Fitting a helical minibinder to an HPr domain

Exposed methionines and a tryptophan, bordered by arginines and a lysine, pose a mixed chemical problem: a binder must cover a greasy patch while accommodating positive charge around its rim. This is the site presented by an HPr domain-containing protein from Butyricicoccus. The structures and binding effects described here are computed estimates, which experiments would have to confirm.

Target sequence: MKQFQYTITRDHGICCRSAAALAKISKEHGDCIEIKKGETSVSASRMMAVMWLNIRCGDTICVSADGENEASAVHSIRSYCAANL

Starting binder sequence: GEEEARERIREYADLAEDLPEDVREIARKRPSKETLREIKRQIKDLFDEIAEEVEELLWFDLEENPEVRPDLKKLEKNVDEVLDALEEAIKELD

Predicted complex (target, then binder):
């Protein structure tokens, strides 16, 4: 398992477009990615669940990946967050 | 180009295909109506933006590319189903 924390800097937080991009990345890496806000964790592949978390600017999330593709999954999500969130 | 537009349409159509079931799943967590309405608004805005992007990419080839039309219709149908599922979930939260 690999994981990292990220604090959202984008003013709009995780919006529908971001949730869709995260779902695409997660599906490309074997659906092994979870996003946690507070005590609630959802699969990044489930776009509605990610939007339901209501992740806003200033929120800190924990992104974790567990599987054969965990290293590449974390790299891709970390890169996406740095560029877009 | 045109190949990028088709792939984008297919990706979003495939993503949207499973979303009505996902909506029903989060509705069982009993979110506020405000939360569901905001999600519905964002979904509608996103797919409207995608439709505009597709129309711009296909301006010169719209009538010469019948392969795009089935995929676009599938995306539109799947999006309508997601929006209907969200509206249904909102009504059931009374």
């Amino acid at each position: 398992m690999k994981q990292f924390q990220y604090t959202i800097t984008r003013d709009h937080g995780i919006c529908c477009r971001s949730a869709a991009a995260l779902a695409k990345i997660s599906k490309e890496h074997g659906d092994c990615i979870e996003i946690k806000k507070g005590e609630t964790s959802v699969s990044a592949s489930r776009m509605m669940a990610v939007m339901w978390l209501n992740i806003r600017c200033g929120d800190t999330i924990c992104v974790s990946a567990d599987g054969e593709n965990e290293a590449s999954a974390v790299h891709s999500i970390r890169s996406y967050c740095a560029a877009n969130l | 180009g045109e190949e990028e537009a088709r792939e984008r349409i297919r990706e979003y159509a495939d993503l949207a295909e499973d979303l009505p079931e996902d909506v029903r799943e989060i509705a069982r967590k009993r979110p506020s109506k405000e939360t569901l309405r905001e999600i519905k608004r964002q979904i509608k805005d996103l797919f409207d933006e995608i439709a505009e992007e597709v129309e711009e990419l296909l301006w010169f080839d719209l009538e010469e590319n019948p392969e795009v039309r089935p995929d676009l219709k599938k995306l539109e149908k799947n999006v309508d189903e997601v929006l209907d599922a969200l509206e249904e979930a909102i009504k059931e939260l009374d």

At the start, the binder's first helix lays L15, L19, V23 and I26 across the target's A20, M47, M48 and W52. Its second helix brings I39, I43 and L46 against the target's M48, M51, C16 and R17. Binder carboxylates pair with the target's R17, K24 and R46. Each step makes one or two swaps in the parent, the best design so far.

The first step combines L15V and E49N, and the variant's predicted affinity sinks far below the parent's. No reliable bound arrangement emerges. In the parent, L15 touches the target's A20 and M47, while E49 forms a salt bridge with the target's R17. Valine has less reach and asparagine has no charge, so either could be responsible.

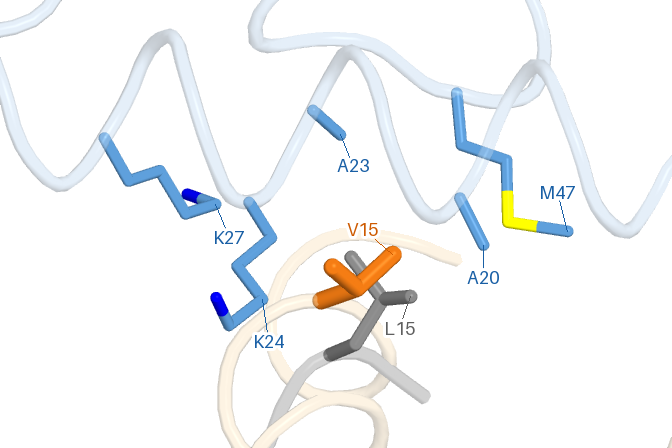
L15V near the target's A20, K24 and M47, with the old side chain gray, the new one orange and target residues blue. Only one of the repeated predictions is pictured each time, with dashes for its possible hydrogen bonds; a bond that most other predictions lack is treated as absent in the text.

Swap in I26W and the binder ends up weaker in the prediction. Isoleucine, on the first helix, meets the target's M48, A49 and W52, whereas tryptophan keeps only A49 and W52. The binder's P31, T35 and I39 gather against W52, but its I43 leaves M48. The large ring may disturb more useful packing than it creates.

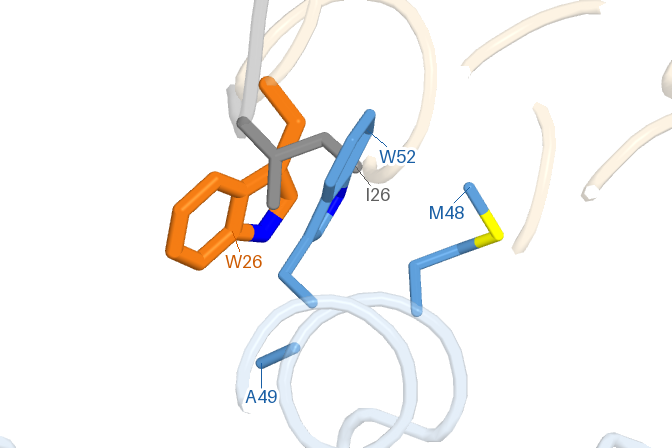
I26W beside the target's M48, A49 and W52.

Carrying I26L and E38R, the binder is predicted to be stronger than the parent. Leucine stays against the target's M48 and W52. On the second helix, E38 has no lasting contact, but arginine reaches the target's N54 and hydrogen-bonds to the backbone of its M51. That reach plausibly helps, although the two effects cannot be separated. Both swaps are carried forward.

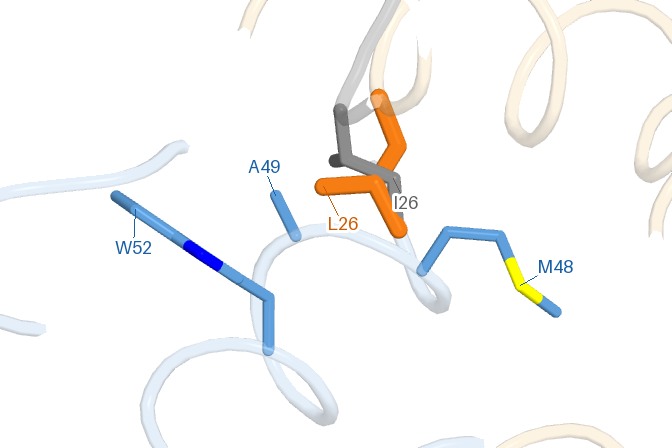
I26L with the target's M48, A49 and W52.

Predicted binding, given D22Q, rises. The first-helix aspartate forms a salt bridge with the target's R46. Glutamine gives that up but still rests against R46 and M48, and adds hydrogen bonds to the backbone of the target's M47 and M48. The binder's D18 now pairs with R46. An extra methylene seems to bring the polar tip within reach of the backbone, and Q22 joins the parent.

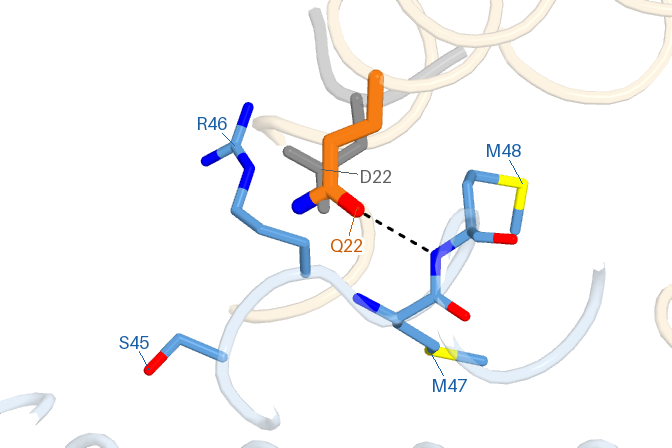
D22Q next to the target's S45, R46, M47 and M48.

Under E11Q and L19M, the interface is expected to become weaker. Glutamine still touches the target's K24 but cannot keep the salt bridge. Methionine covers the target's M47 and M48 as leucine does. The lost charge pair is a possible cause, as is the more flexible side chain at 19, and the parent stays.

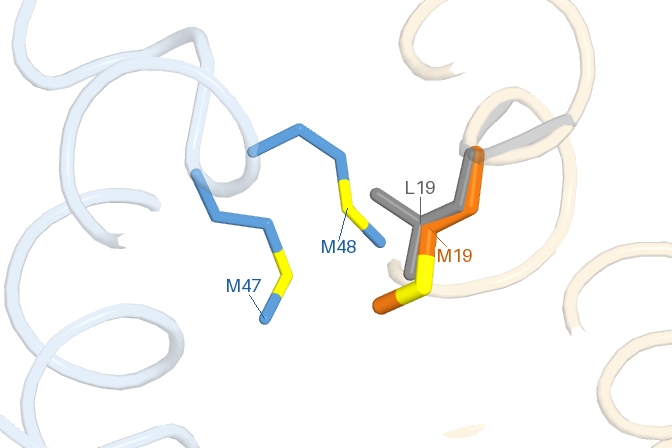
L19M against the target's M47 and M48.

The I43F variant's computed affinity stays about level with the parent's. This second-helix position trades the target's M48 for its C16, and the binder's I39 also slips off M48. The ring appears to relocate hydrophobic contact without a net benefit, so isoleucine remains.

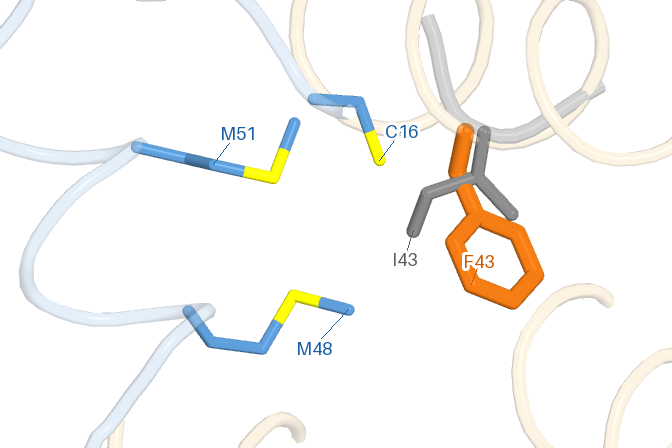
I43F among the target's C16, M48 and M51.

Swap in K29L and the modelled binder ends up binding much like the parent. Lysine, late in the first helix, only grazes the target's W52, and leucine finds no consistent partner. Little seems to be at stake in this exchange, and it is not kept.

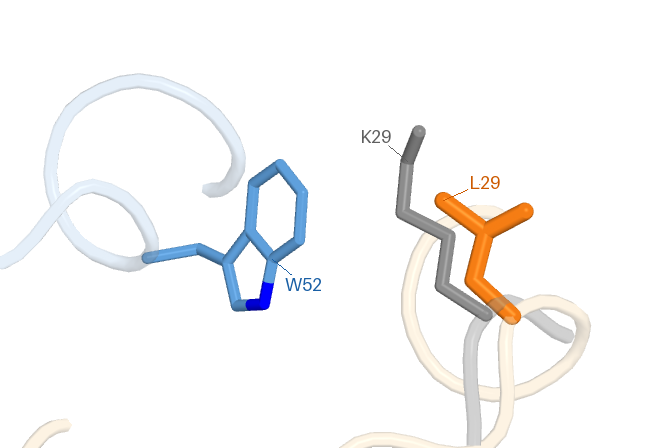
K29L near the target's W52.

Carrying Y12F and I39R, the binder is predicted to be far weaker. Position 12 loses its hydroxyl and its faint contact with the target's R17 and A20. R39 lies against the target's M48 and M51 and hydrogen-bonds to the M51 backbone, while the binder's R38 loses its own bond there. Placing a charge among methionines is probably costly, though the swap at 12 may contribute.

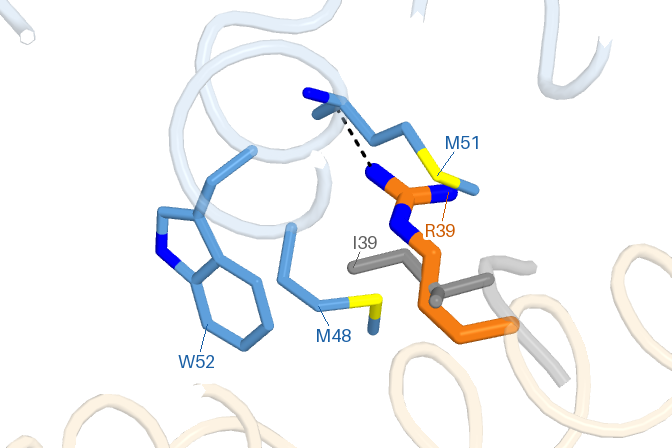
I39R with the target's M48, M51 and W52.

Binding, given Q22Y and R38S, drops steeply in the prediction, and the complex has no dependable geometry. In the parent, both positions hydrogen-bond to the target's backbone, Q22 at M47 and M48 and R38 at M51. Tyrosine is probably too bulky to copy glutamine, and serine too short to replace arginine, but their separate costs are unknown.

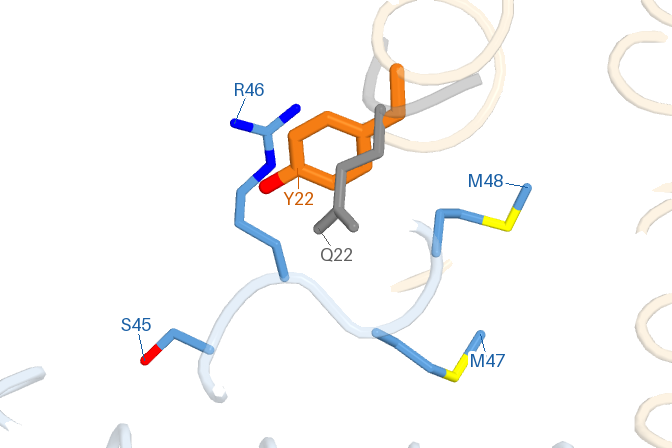
Q22Y beside the target's S45, R46, M47 and M48.

Under L46F, the predicted interface becomes neither stronger nor weaker. On the second helix, phenylalanine keeps leucine's contacts with the target's C16 and R17 and extends to A20. Meanwhile the binder's E11 packs less against the target's K24, and I39 leaves M48. These changes may cancel, and the parent is unchanged.

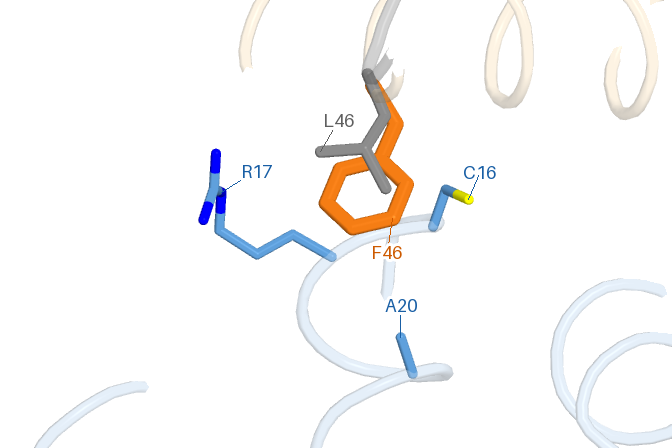
L46F against the target's C16, R17 and A20.

With Q22E and L46Y, the variant's expected affinity stays close to the parent's. Glutamate preserves the hydrogen bonds to the backbone of the target's M47 and M48 and pairs with its R46, which the binder's D18 relinquishes. Tyrosine spans the target's C16, R17 and A20. The result fits the idea that reach matters more than charge at 22. Neither swap is retained.

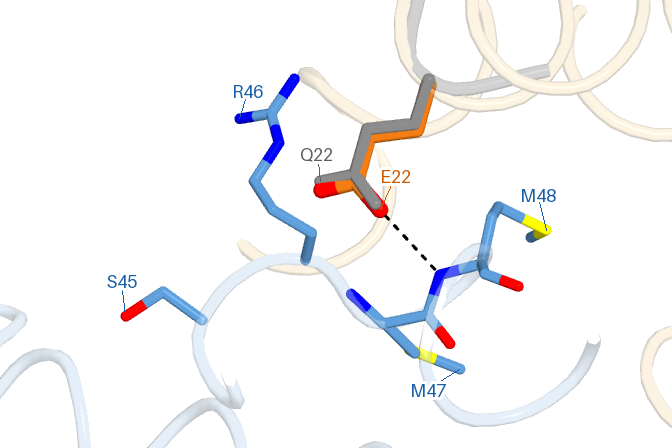
Q22E with the target's S45, R46, M47 and M48.

Swap in L15Y and I39M and the binder ends up with lower predicted affinity. Tyrosine abandons the target's A20 and M47 for K24 and K27. Methionine holds isoleucine's contacts with the target's M48 and M51 and adds W52. Uncovering the hydrophobic spot under position 15 is the likelier cost, though neither swap is tested alone.

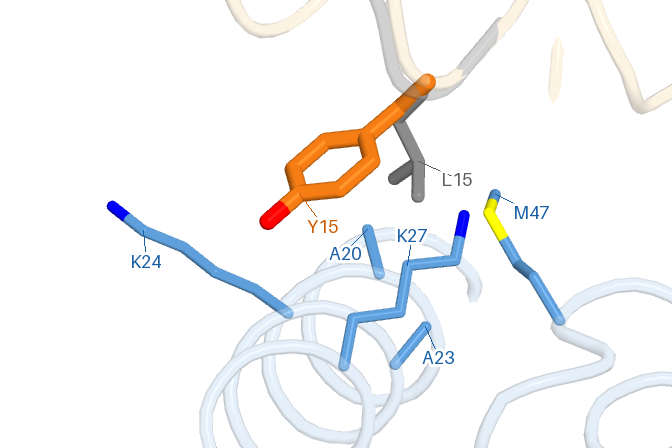
L15Y near the target's A20, K24, K27 and M47.

Carrying V23D and L46F, the binder is computed to be stronger than the parent. F46 again spans the target's C16, R17 and A20. Aspartate, on the first helix, touches the target's M48 as valine does, and V82 and L86 from the binder's third helix now reach M48 too. Since L46F alone changes little, the gain points to V23D or the pairing. A slight repositioning of the helices could be involved, but the contacts do not explain why aspartate suits this spot. Both swaps enter the parent.

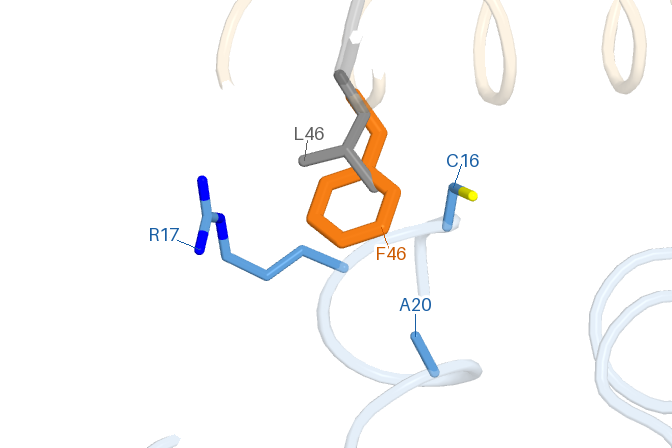
L46F alongside the target's C16, R17 and A20.

Modelled binding, given K29L and I50V, stays about level. Lysine now lies against the target's W52, and leucine does the same, suggesting that either hydrocarbon chain serves. Position 50, on the binder's second helix, makes no regular target contact with either side chain. The parent stands.

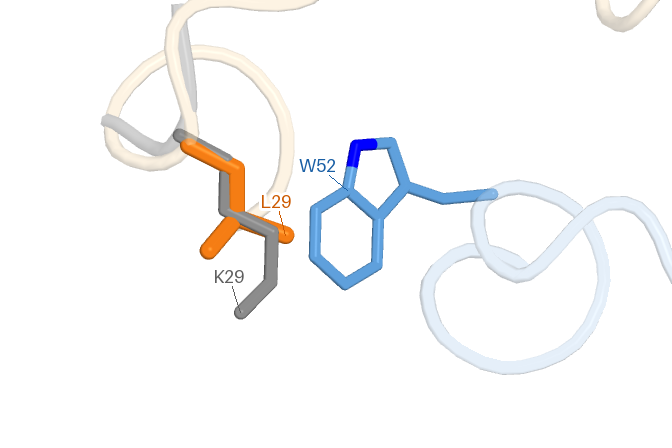
K29L beside the target's W52.

Under Q42K, the interface is predicted to become much weaker. Both side chains rest on the target's M51, so the contacts leave the loss unexplained. One possibility is that lysine's charge is poorly solvated in this part of the second helix, or is repelled by the binder's own R38, a turn away.

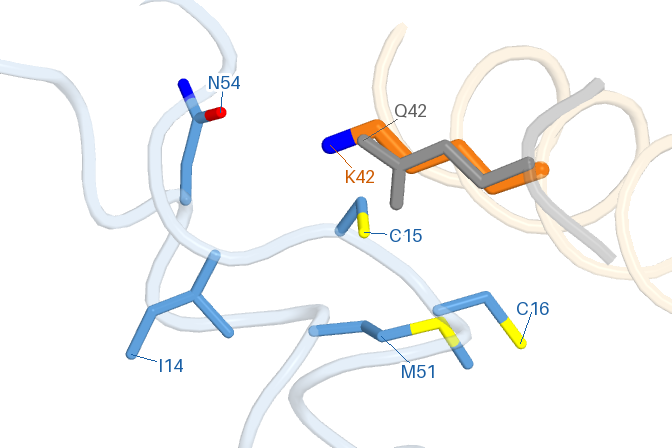
Q42K near the target's C15, C16, M51 and N54.

The variant with K29R and P31V falls far below the parent in computed affinity. Arginine lies on the target's W52 as lysine does, and valine presses against a ring that proline only brushes. No lost contact accounts for the drop. P31 sits in the loop between the binder's first two helices, and its rigidity may help set their arrangement, though arginine could also be at fault.

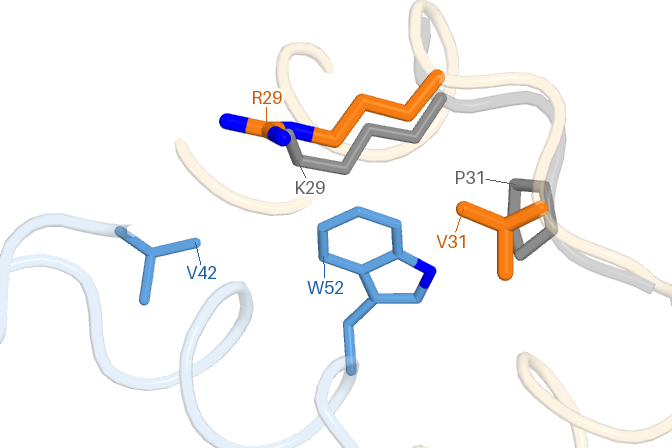
K29R and P31V with the target's V42 and W52.

Swap K29L alone into this parent and the binder ends up with much the same predicted affinity. Leucine takes over the contact with the target's W52, and the binder's Q42 picks up the target's C15. The charge at 29 again looks dispensable, but without a gain lysine stays.

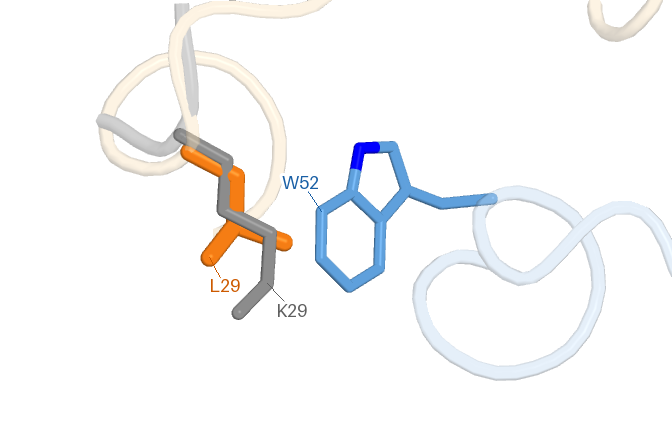
K29L against the target's W52.

Carrying D18K and F46H, the binder is expected to be far weaker, and no trustworthy bound structure is obtained. Lysine puts a like charge where the parent's D18 pairs with the target's R46. Histidine is smaller and more polar than the phenylalanine covering the target's C16, R17 and A20. Either change could undermine the fit.

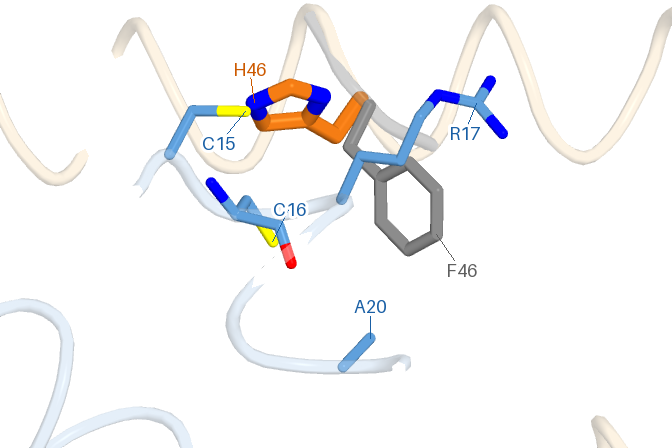
F46H near the target's C15, C16, R17 and A20, with the variant laid onto the parent's pose.

The best design overall carries D22Q, V23D, I26L, E38R and L46F. It is predicted to bind far better than the starting design, with a confidently modelled interface.

Final binder sequence: GEEEARERIREYADLAEDLPEQDRELARKRPSKETLRRIKRQIKDFFDEIAEEVEELLWFDLEENPEVRPDLKKLEKNVDEVLDALEEAIKELD

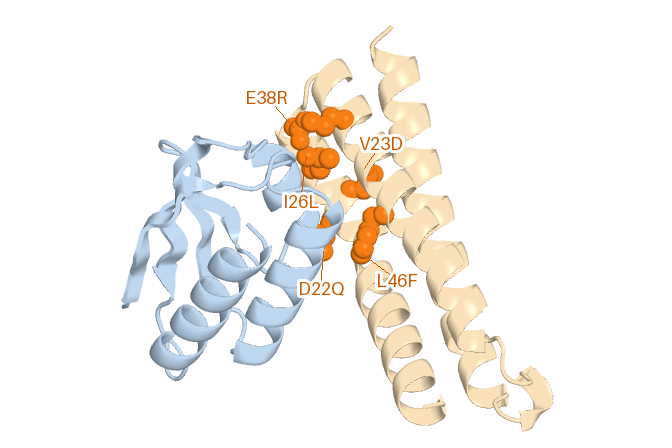
The whole final complex, with the target pale blue, the binder pale orange and side chains that differ from the start as orange spheres.

For this target, the predictions favor aliphatic side chains at binder positions 15, 19, 26, 39 and 43, supported by V82 and L86, over the target's M47, M48, M51 and W52. They favor glutamine, or apparently glutamate, at 22 and arginine at 38, all long enough to hydrogen-bond to the target's backbone. The preferred design keeps acidic residues at 11, 18, 25 and 49 facing the target's K24, R46 and R17. Position 46 accepts leucine, phenylalanine or tyrosine, with phenylalanine favored alongside D23, and position 29 takes lysine or leucine.

The clearest things to avoid are tryptophan at 26 and lysine at 42. Paired swaps also counsel caution about resizing L15, charging position 39, replacing P31 or removing the acids at 11, 18 and 49. Extra contact alone does not reliably improve predicted binding.